Fitting a nanobody to a cyanobacterial ferredoxin-like protein

How does a binder grip a surface that offers few large side chains to hold? This site on a ferredoxin-like protein from Cyanobacteriota centres on an alanine-rich helix, with lysines, a phenylalanine and a neighbouring strand as possible footholds. All structures and binding outcomes here come from computation rather than experiment.

Target sequence: MSNITQPSNFPIIDQPSSSRCVRVCQNRTCKKQGAAKVFAAFTALPIPDVTVTASSCLGQCGNGPMVLVLPDMVWYSGVKPHEVSLLIENHLLGGQRVKQMLYYRFHPQK

Starting nanobody: QVQLVESGGGLVQPGGSLRLSCAASGFTIDDASVGWYRQAPGKQRELVARFAAYVPSYYADSVKGRFTISGDNAKNTVYLQMNSLKPEDTAVYYCNAQVAGEDYFGGAEDYWGQGTQVTVSS

The predicted pose of the binder on its target:
């Protein structure tokens, strides 16, 4: 359960129009790899129509920080905080997956 | 518990400068995003600038080139340097922090300061 009280007079996440979601793993293993900084980077840059959520284990511990983009079902692995801008600009704003960051297990490349 | 303490607001003439501070406790700013919002009477609250370590800061178009947001990890404080102030910058300025929830599903946990008044007037 969240330790934050009810939203103040300025609710941030009461807009029901978000159709896409970015899940950032905050499991202990991912946090040791910098996942809190990855989450912070996603929340620092406005992304229209996208909700950024913290997630518990996504089942892929050891390959983190793990990022899952929904509804596209696109997995990124080993995401570094400074790489978040690339994901936002190319995938979330530009509609093109960042191929070099794709999680090989779920997105095999040639 | 998480707290945000704002300071640095005040009355200033057009063309002047102010530096707002948002001192954070209960989390490290290196692991969070921290931003400044403003709201003038009768207007919608707007995002002014947002900071997180390791990515470029965001600025609203109306303040680009005049305002600079920065962080000081040693003091756990985020600053908004406001230069070339205009009467339309008059507003209550609020600090906001978004911090990943501990061990739970959900979005960012939002924390707000109480606001500091900035008045730009002859």
């Amino acid at each position: 359960m969240s330790n934050i009280t009810q939203p103040s007079n300025f609710p941030i996440i009461d807009q029901p129009s978000s159709s896409r979601c970015v899940r950032v793993c905050q499991n202990r293993t991912c946090k040791k790899q910098g996942a809190a900084k990855v989450f912070a980077a996603f929340t620092a840059l406005p992304i229209p129509d996208v909700t950024v959520t913290a997630s518990s284990c996504l089942g892929q511990c050891g390959n983190g920080p793990m990022v899952l983009v929904l509804p596209d079902m696109v997995w990124y692995s080993g995401v570094k905080p400074h790489e978040v801008s690339l994901l936002i600009e190319n995938h979330l704003l530009g509609g093109q997956r960042v191929k070099q960051m794709l999680y090989y297990r779920f997105h095999p490349q040639k | 518990q998480v707290q945000l303490v704002e300071s640095g607001g005040g009355l200033v003439q057009p063309g002047g400068s102010l530096r707002l501070s948002c001192a954070a406790s209960g989390f490290t700013i290196d692991d969070a995003s921290v931003g400044w919002y403003r709201q003038a009477p009768g207007k919608q609250r707007e995002l002014v600038a947002r900071f997180a370590a390791y990515v470029p800061s965001y600025y609203a178009d109306s303040v680009k080139g005049r305002f600079t947001i920065s962080g000081d990890n040693a003091k756990n404080t985020v600053y908004l340097q406001m230069n070339s102030l205009k009467p339309e910058d008059t507003a209550v300025y609020y600090c906001n922090a978004q911090v990943a929830g501990e061990d739970y599903f959900g979005g960012a946990e939002d924390y707000w300061g109480q606001g500091t008044q900035v008045t730009v007037s002859s």

Numbering runs sequentially along each chain, with no antibody scheme. Every replacement is in the binder, whose three binding loops are CDR1, CDR2 and CDR3. Each design is made from the best design so far and compared with it.

Binder Y54, in CDR2, rests against target K37 and P81. What is the binding outcome of Y to R at position 54?

Prediction: Binding is impaired. No reliable pose emerges, possibly because arginine trades a flat ring for a positive charge beside a lysine.

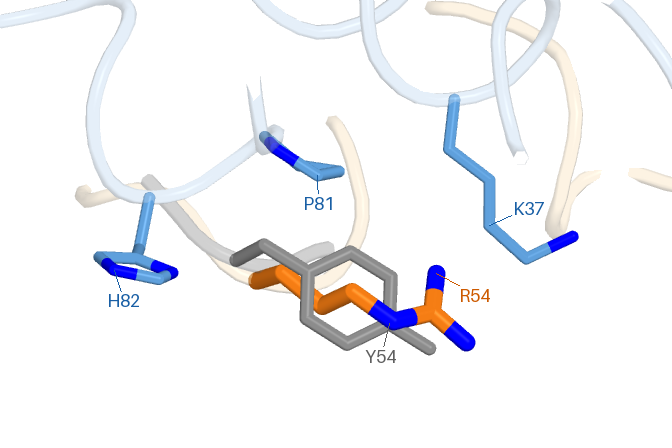
Y to R at position 54, with the old side chain gray, the new one orange, and target K37, P81 and H82 blue. Throughout, dashed lines are the polar contacts of just the one model drawn; the description keeps to bonds found in a majority of the models.

Binder S33, in CDR1, touches target A40 and A44 and hydrogen-bonds to T43. Would S to D at position 33 disrupt binding?

Prediction: Yes, severely. The model cannot place the binder with confidence. A carboxylate probably pays heavily for shedding water against this uncharged stretch of helix.

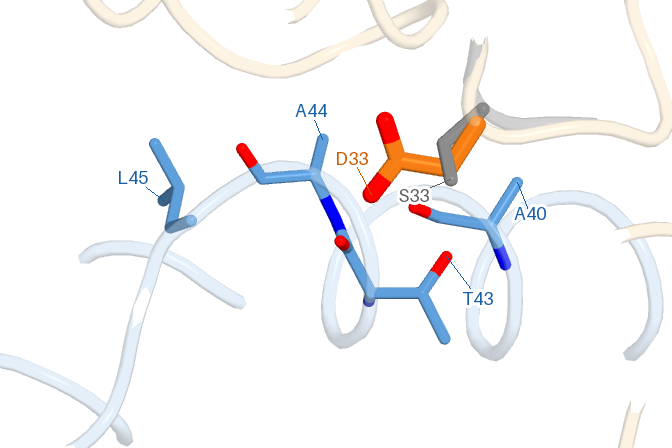
S to D at position 33, overlaid on the earlier pose, with target A40, T43 and A44.

Starting from the same serine and its helix contacts, does S to G at position 33 gain or lose affinity?

Prediction: It loses a great deal. Again there is no dependable pose. Glycine has no hydroxyl to offer target T43, which suggests that smallness alone is insufficient.

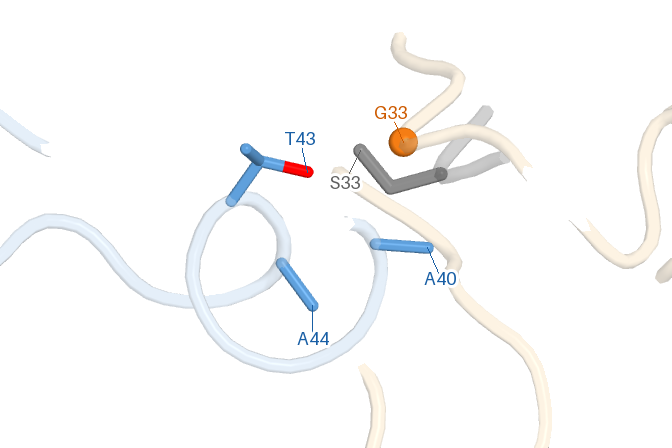
S to G at position 33, with target A40, T43 and A44.

Binder A108, in CDR3, lies against target F39. How does A to P at position 108 affect binding?

Prediction: Binding improves, and the replacement is carried forward. Proline keeps target F39 and reaches T43, although binder S33 and A52 lose target A40, and binder W112 loses target F10. The ring plausibly adds nonpolar surface while stiffening the loop.

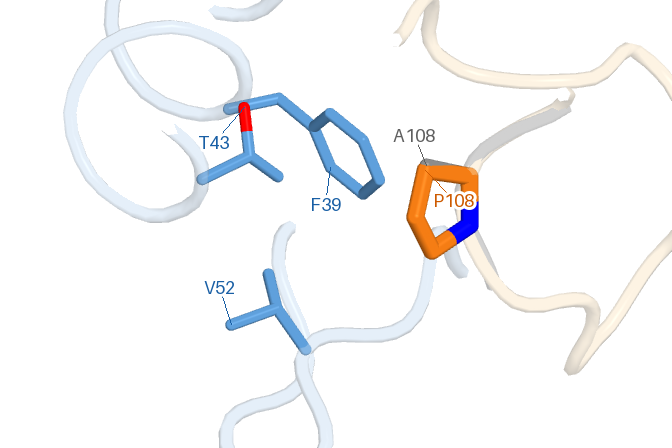
A to P at position 108, with target F39, T43 and V52.

Binder V55, in CDR2, contacts target A41. Would V to Q at position 55 disrupt binding?

Prediction: Yes, binding weakens. Glutamine keeps that contact and hydrogen-bonds to the backbone of target P81, while binder A52 regains target A40. These gains do not explain the loss, but restraining a flexible polar side chain may cost more than it returns.

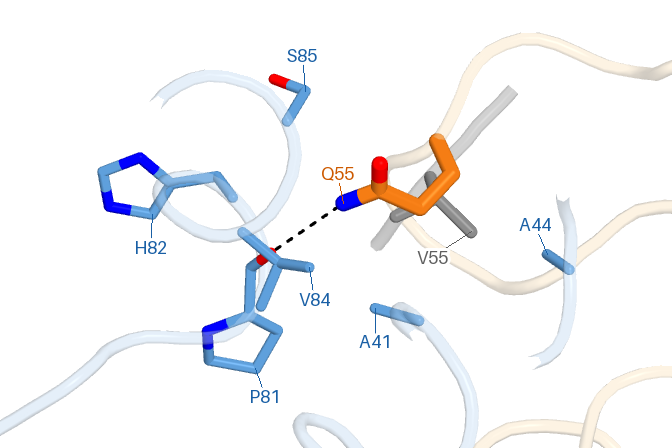
V to Q at position 55, with target A41, P81 and S85.

Binder P56, in CDR2, grazes target L45 and S85. Binder F105, in CDR3, touches target R23 and shares a backbone hydrogen bond with target A54. What follows from P to S at position 56 with F to I at position 105?

Prediction: Binding is impaired. The serine brushes target L45, the isoleucine meets target S56 in place of the old partners, and binder A52 regains target A40. Losing either ring could be responsible.

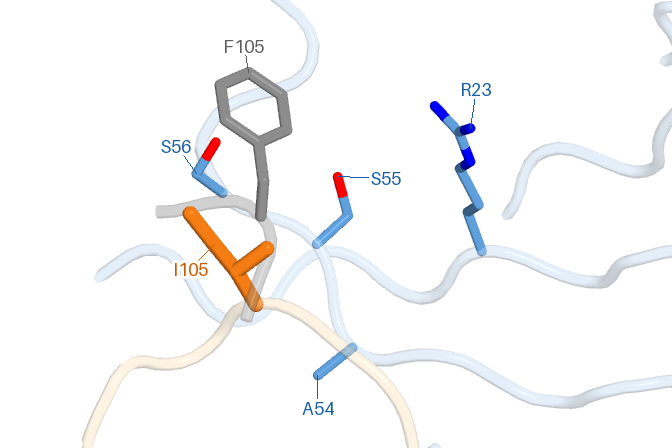
F to I at position 105, with target R23, A54 and S56.

Binder Q98, in CDR3, contacts target T43, and binder F105 still meets target R23 and A54. Does Q to L at position 98 with F to Y at position 105 gain or lose affinity?

Prediction: It gains affinity, and both replacements stay. Leucine lightly touches target I13 and T43, while tyrosine moves to target S56. Binder R50 loses a hydrogen bond to the backbone of target T43, which also slips away from binder P108. A ring with a hydroxyl may suit this polar patch, but neither replacement is tested alone.

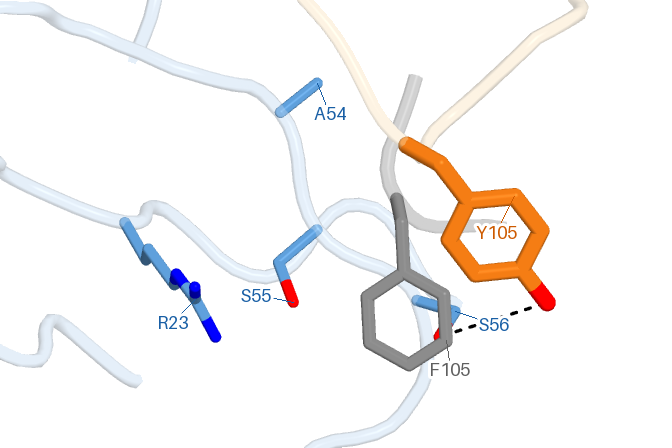
F to Y at position 105, with target R23, A54 and S56.

Binder A52, in CDR2, skims target A40, A41 and A44, while binder D110, in CDR3, has no lasting contact. Would A to I at position 52 with D to R at position 110 disrupt binding?

Prediction: Yes, severely. No trustworthy pose remains. Crowding against the helix, the charge reversal or both could be the cause.

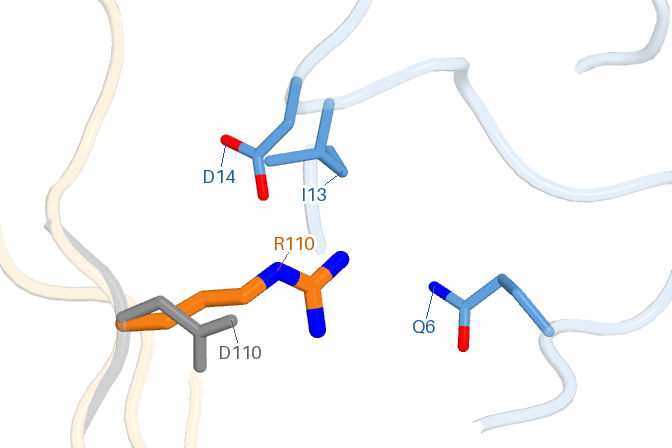
D to R at position 110, overlaid on the earlier pose, with target Q6, I13 and D14.

Binder D31, in CDR1, touches target A36 and forms a salt bridge with target K37. Does D to H at position 31 raise or lower affinity?

Prediction: Affinity falls. Histidine touches both residues but makes no salt bridge, so the negative charge probably matters.

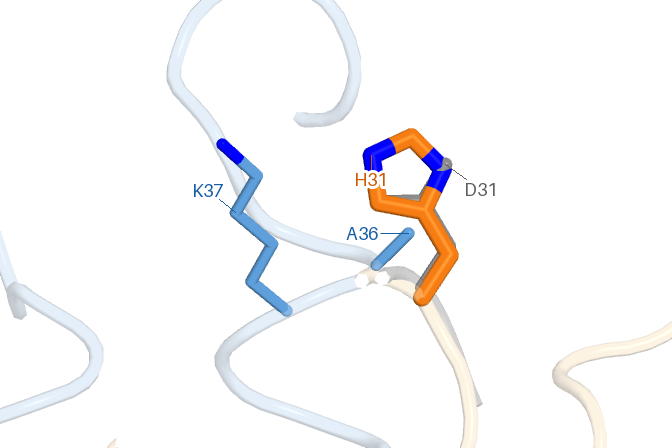
D to H at position 31, with target A36 and K37.

Binder D30, in CDR1, also pairs with the charge of target K37, and binder Y54 lies against target K37 and P81. What is the outcome of D to E at position 30 with Y to T at position 54?

Prediction: Binding is greatly impaired. The pose shifts, glutamate hardly reaches the lysine, and threonine retains only target P81. Loosening two holds on the same lysine is a likely cause.

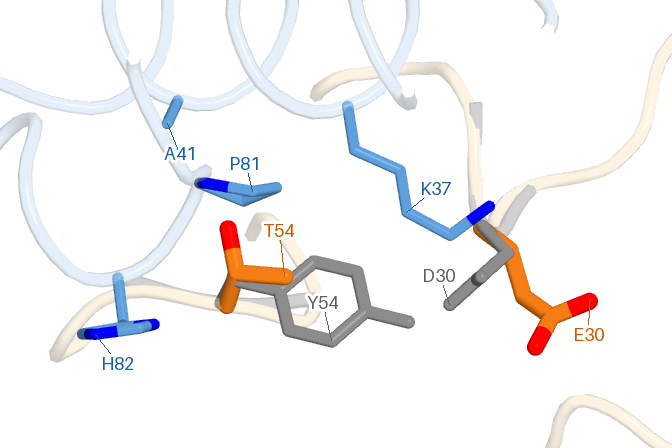
D to E at position 30 and Y to T at position 54, with target K37 and P81.

Binder P108 now sits against target I13 and F39. Would P to S at position 108 disrupt binding?

Prediction: Yes, binding weakens. In a shifted pose, serine keeps only target F39. The backbone bond to target A54 passes from binder G106 to G107, and binder Y105 leaves target S56, although binder S33 and A52 regain target A40. This fits the idea that proline holds CDR3 in register.

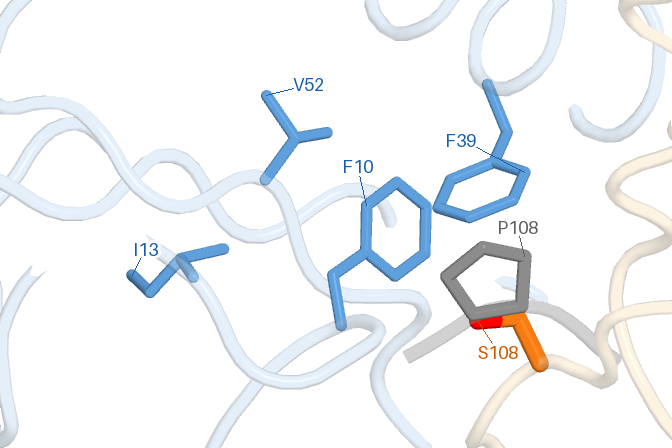
P to S at position 108, with target I13 and F39.

Binder Y104, in CDR3, only brushes target A54. Does Y to H at position 104 gain or lose affinity?

Prediction: Neither; affinity is about the same, and the replacement is not kept. Histidine makes no persistent contact, suggesting that this side chain contributes little.

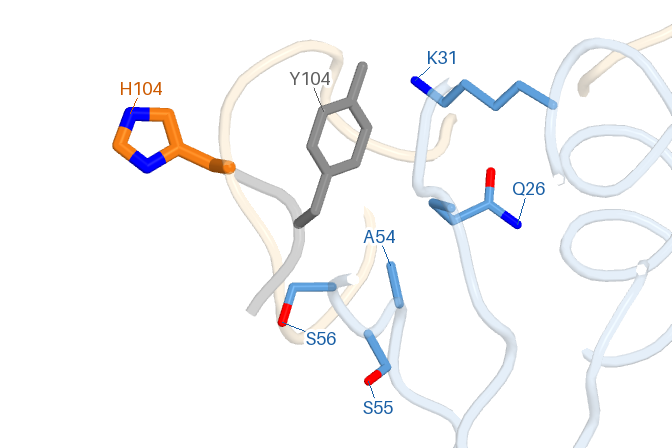
Y to H at position 104, with target Q26, K31 and A54.

Binder D30 bridges to target K37, and binder A32, also in CDR1, grazes target A40. How does binding respond to D to E at position 30 with A to I at position 32?

Prediction: Binding is essentially unchanged, and neither replacement is kept. The salt bridge fades to a faint touch, isoleucine still grazes target A40, and binder Y105 leaves target S56. Unless isoleucine compensates, glutamate is tolerable, which points to position 54 in the earlier paired loss.

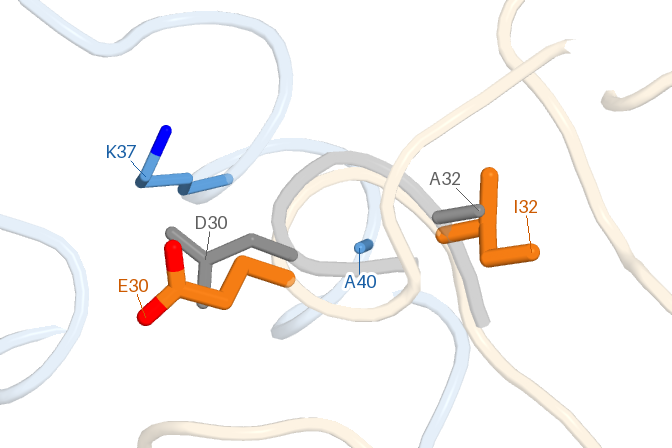
D to E at position 30 and A to I at position 32, with target K37 and A40.

Binder S33 now hydrogen-bonds to target T43 and touches target A44. Would S to Y at position 33 disrupt binding?

Prediction: Yes, severely. The binder finds no convincing pose, probably because the ring cannot fit where serine approaches the helix.

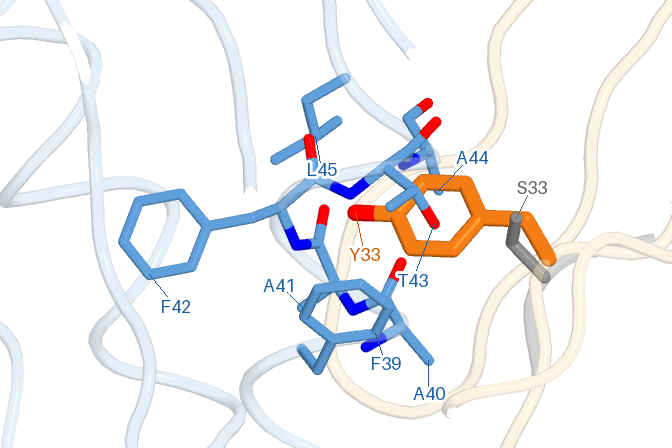
S to Y at position 33, overlaid on the earlier pose, with target A40, T43 and A44.

Binder A32 makes only glancing contact with target A40. Does A to Q at position 32 gain or lose affinity?

Prediction: Affinity drops sharply, and the pose becomes uncertain. Since isoleucine appears tolerated here, polarity or an altered loop shape is a likelier cause than bulk alone.

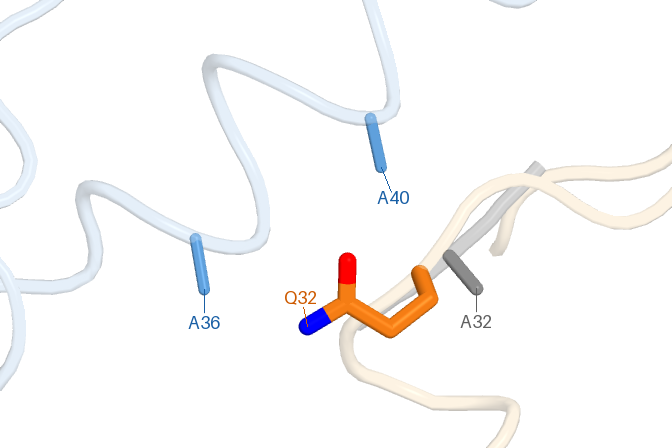
A to Q at position 32, with target A36 and A40.

Binder V99, in CDR3, has no regular partner on the target. What is the binding outcome of V to K at position 99?

Prediction: Binding improves, and lysine is carried forward. The pose shifts, lysine just reaches target F39, and binder V55 picks up target S85. No salt bridge appears, so the benefit may come indirectly from reseating the binder.

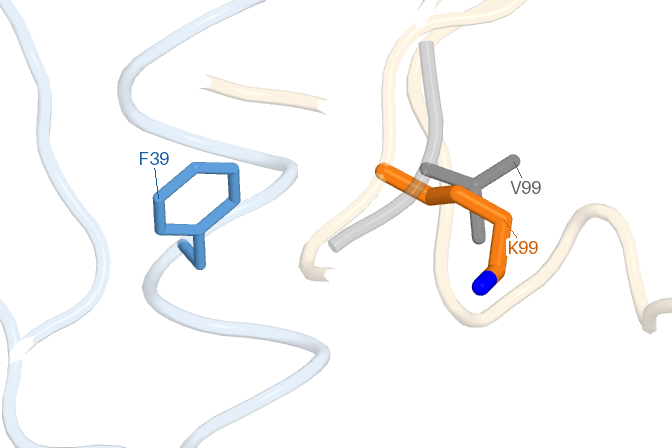
V to K at position 99, with target F39.

In CDR3, binder G101 skims target K31, and binder Y104 skims target A54. Would G to P at position 101 with Y to G at position 104 disrupt binding?

Prediction: No, binding is enhanced, and both replacements stay. Proline settles against target A54, which glycine only brushes, and binder Y105 loses a contact with target Q26. Proline may steady the loop while glycine eases a turn, but their effects cannot be separated.

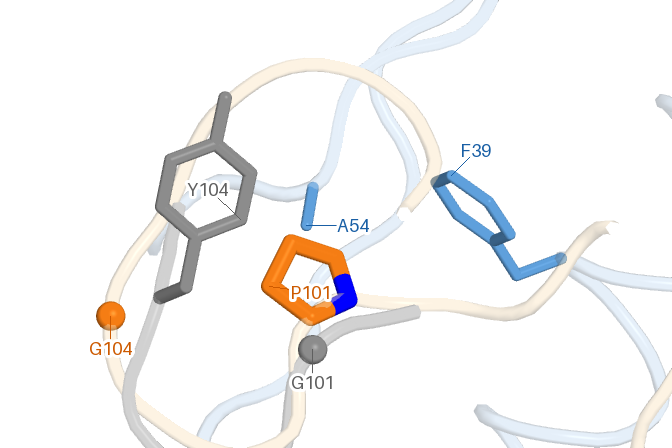
G to P at position 101 and Y to G at position 104, with target F39 and A54.

This last design is the best overall, with far better predicted binding than the start and a confidently modelled interface. Its replacements all lie in CDR3: L98, K99, P101, G104, Y105 and P108.

Final nanobody: QVQLVESGGGLVQPGGSLRLSCAASGFTIDDASVGWYRQAPGKQRELVARFAAYVPSYYADSVKGRFTISGDNAKNTVYLQMNSLKPEDTAVYYCNALKAPEDGYGGPEDYWGQGTQVTVSS

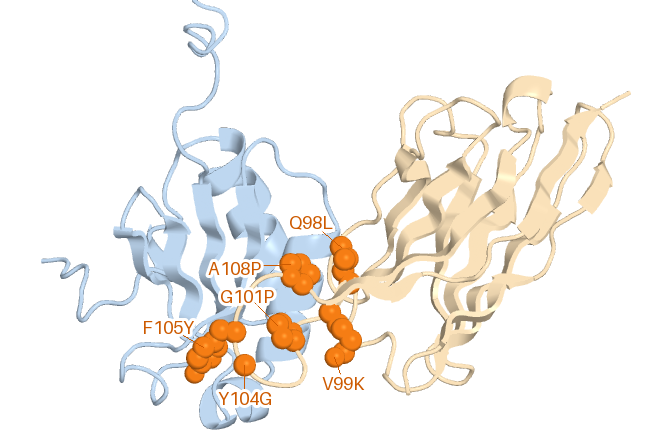
The final complex, with the target pale blue, the binder pale orange and the changed side chains as orange spheres.

Along the target helix, the predictions favor an acidic binder residue at 31 and a tyrosine at 54 to engage target K37, a serine at 33 to hydrogen-bond with target T43, and a compact nonpolar residue at 55 against target A41.

In CDR3, they favor proline at 108 against target F39 and lysine at 99, along with the pairs L98 with Y105 and P101 with G104. In the final model, binder Y105 hydrogen-bonds to target N27 and covers target A54 through S56, while binder G106 pairs its backbone with that of target A54.

The predictions argue against charging, enlarging or removing the side chain at binder position 33, placing glutamine at 32 or 55, giving up the ring at 54, and combining isoleucine at 52 with arginine at 110. They favor preserving the close fit of CDR1 and CDR2 while refining the shape of CDR3.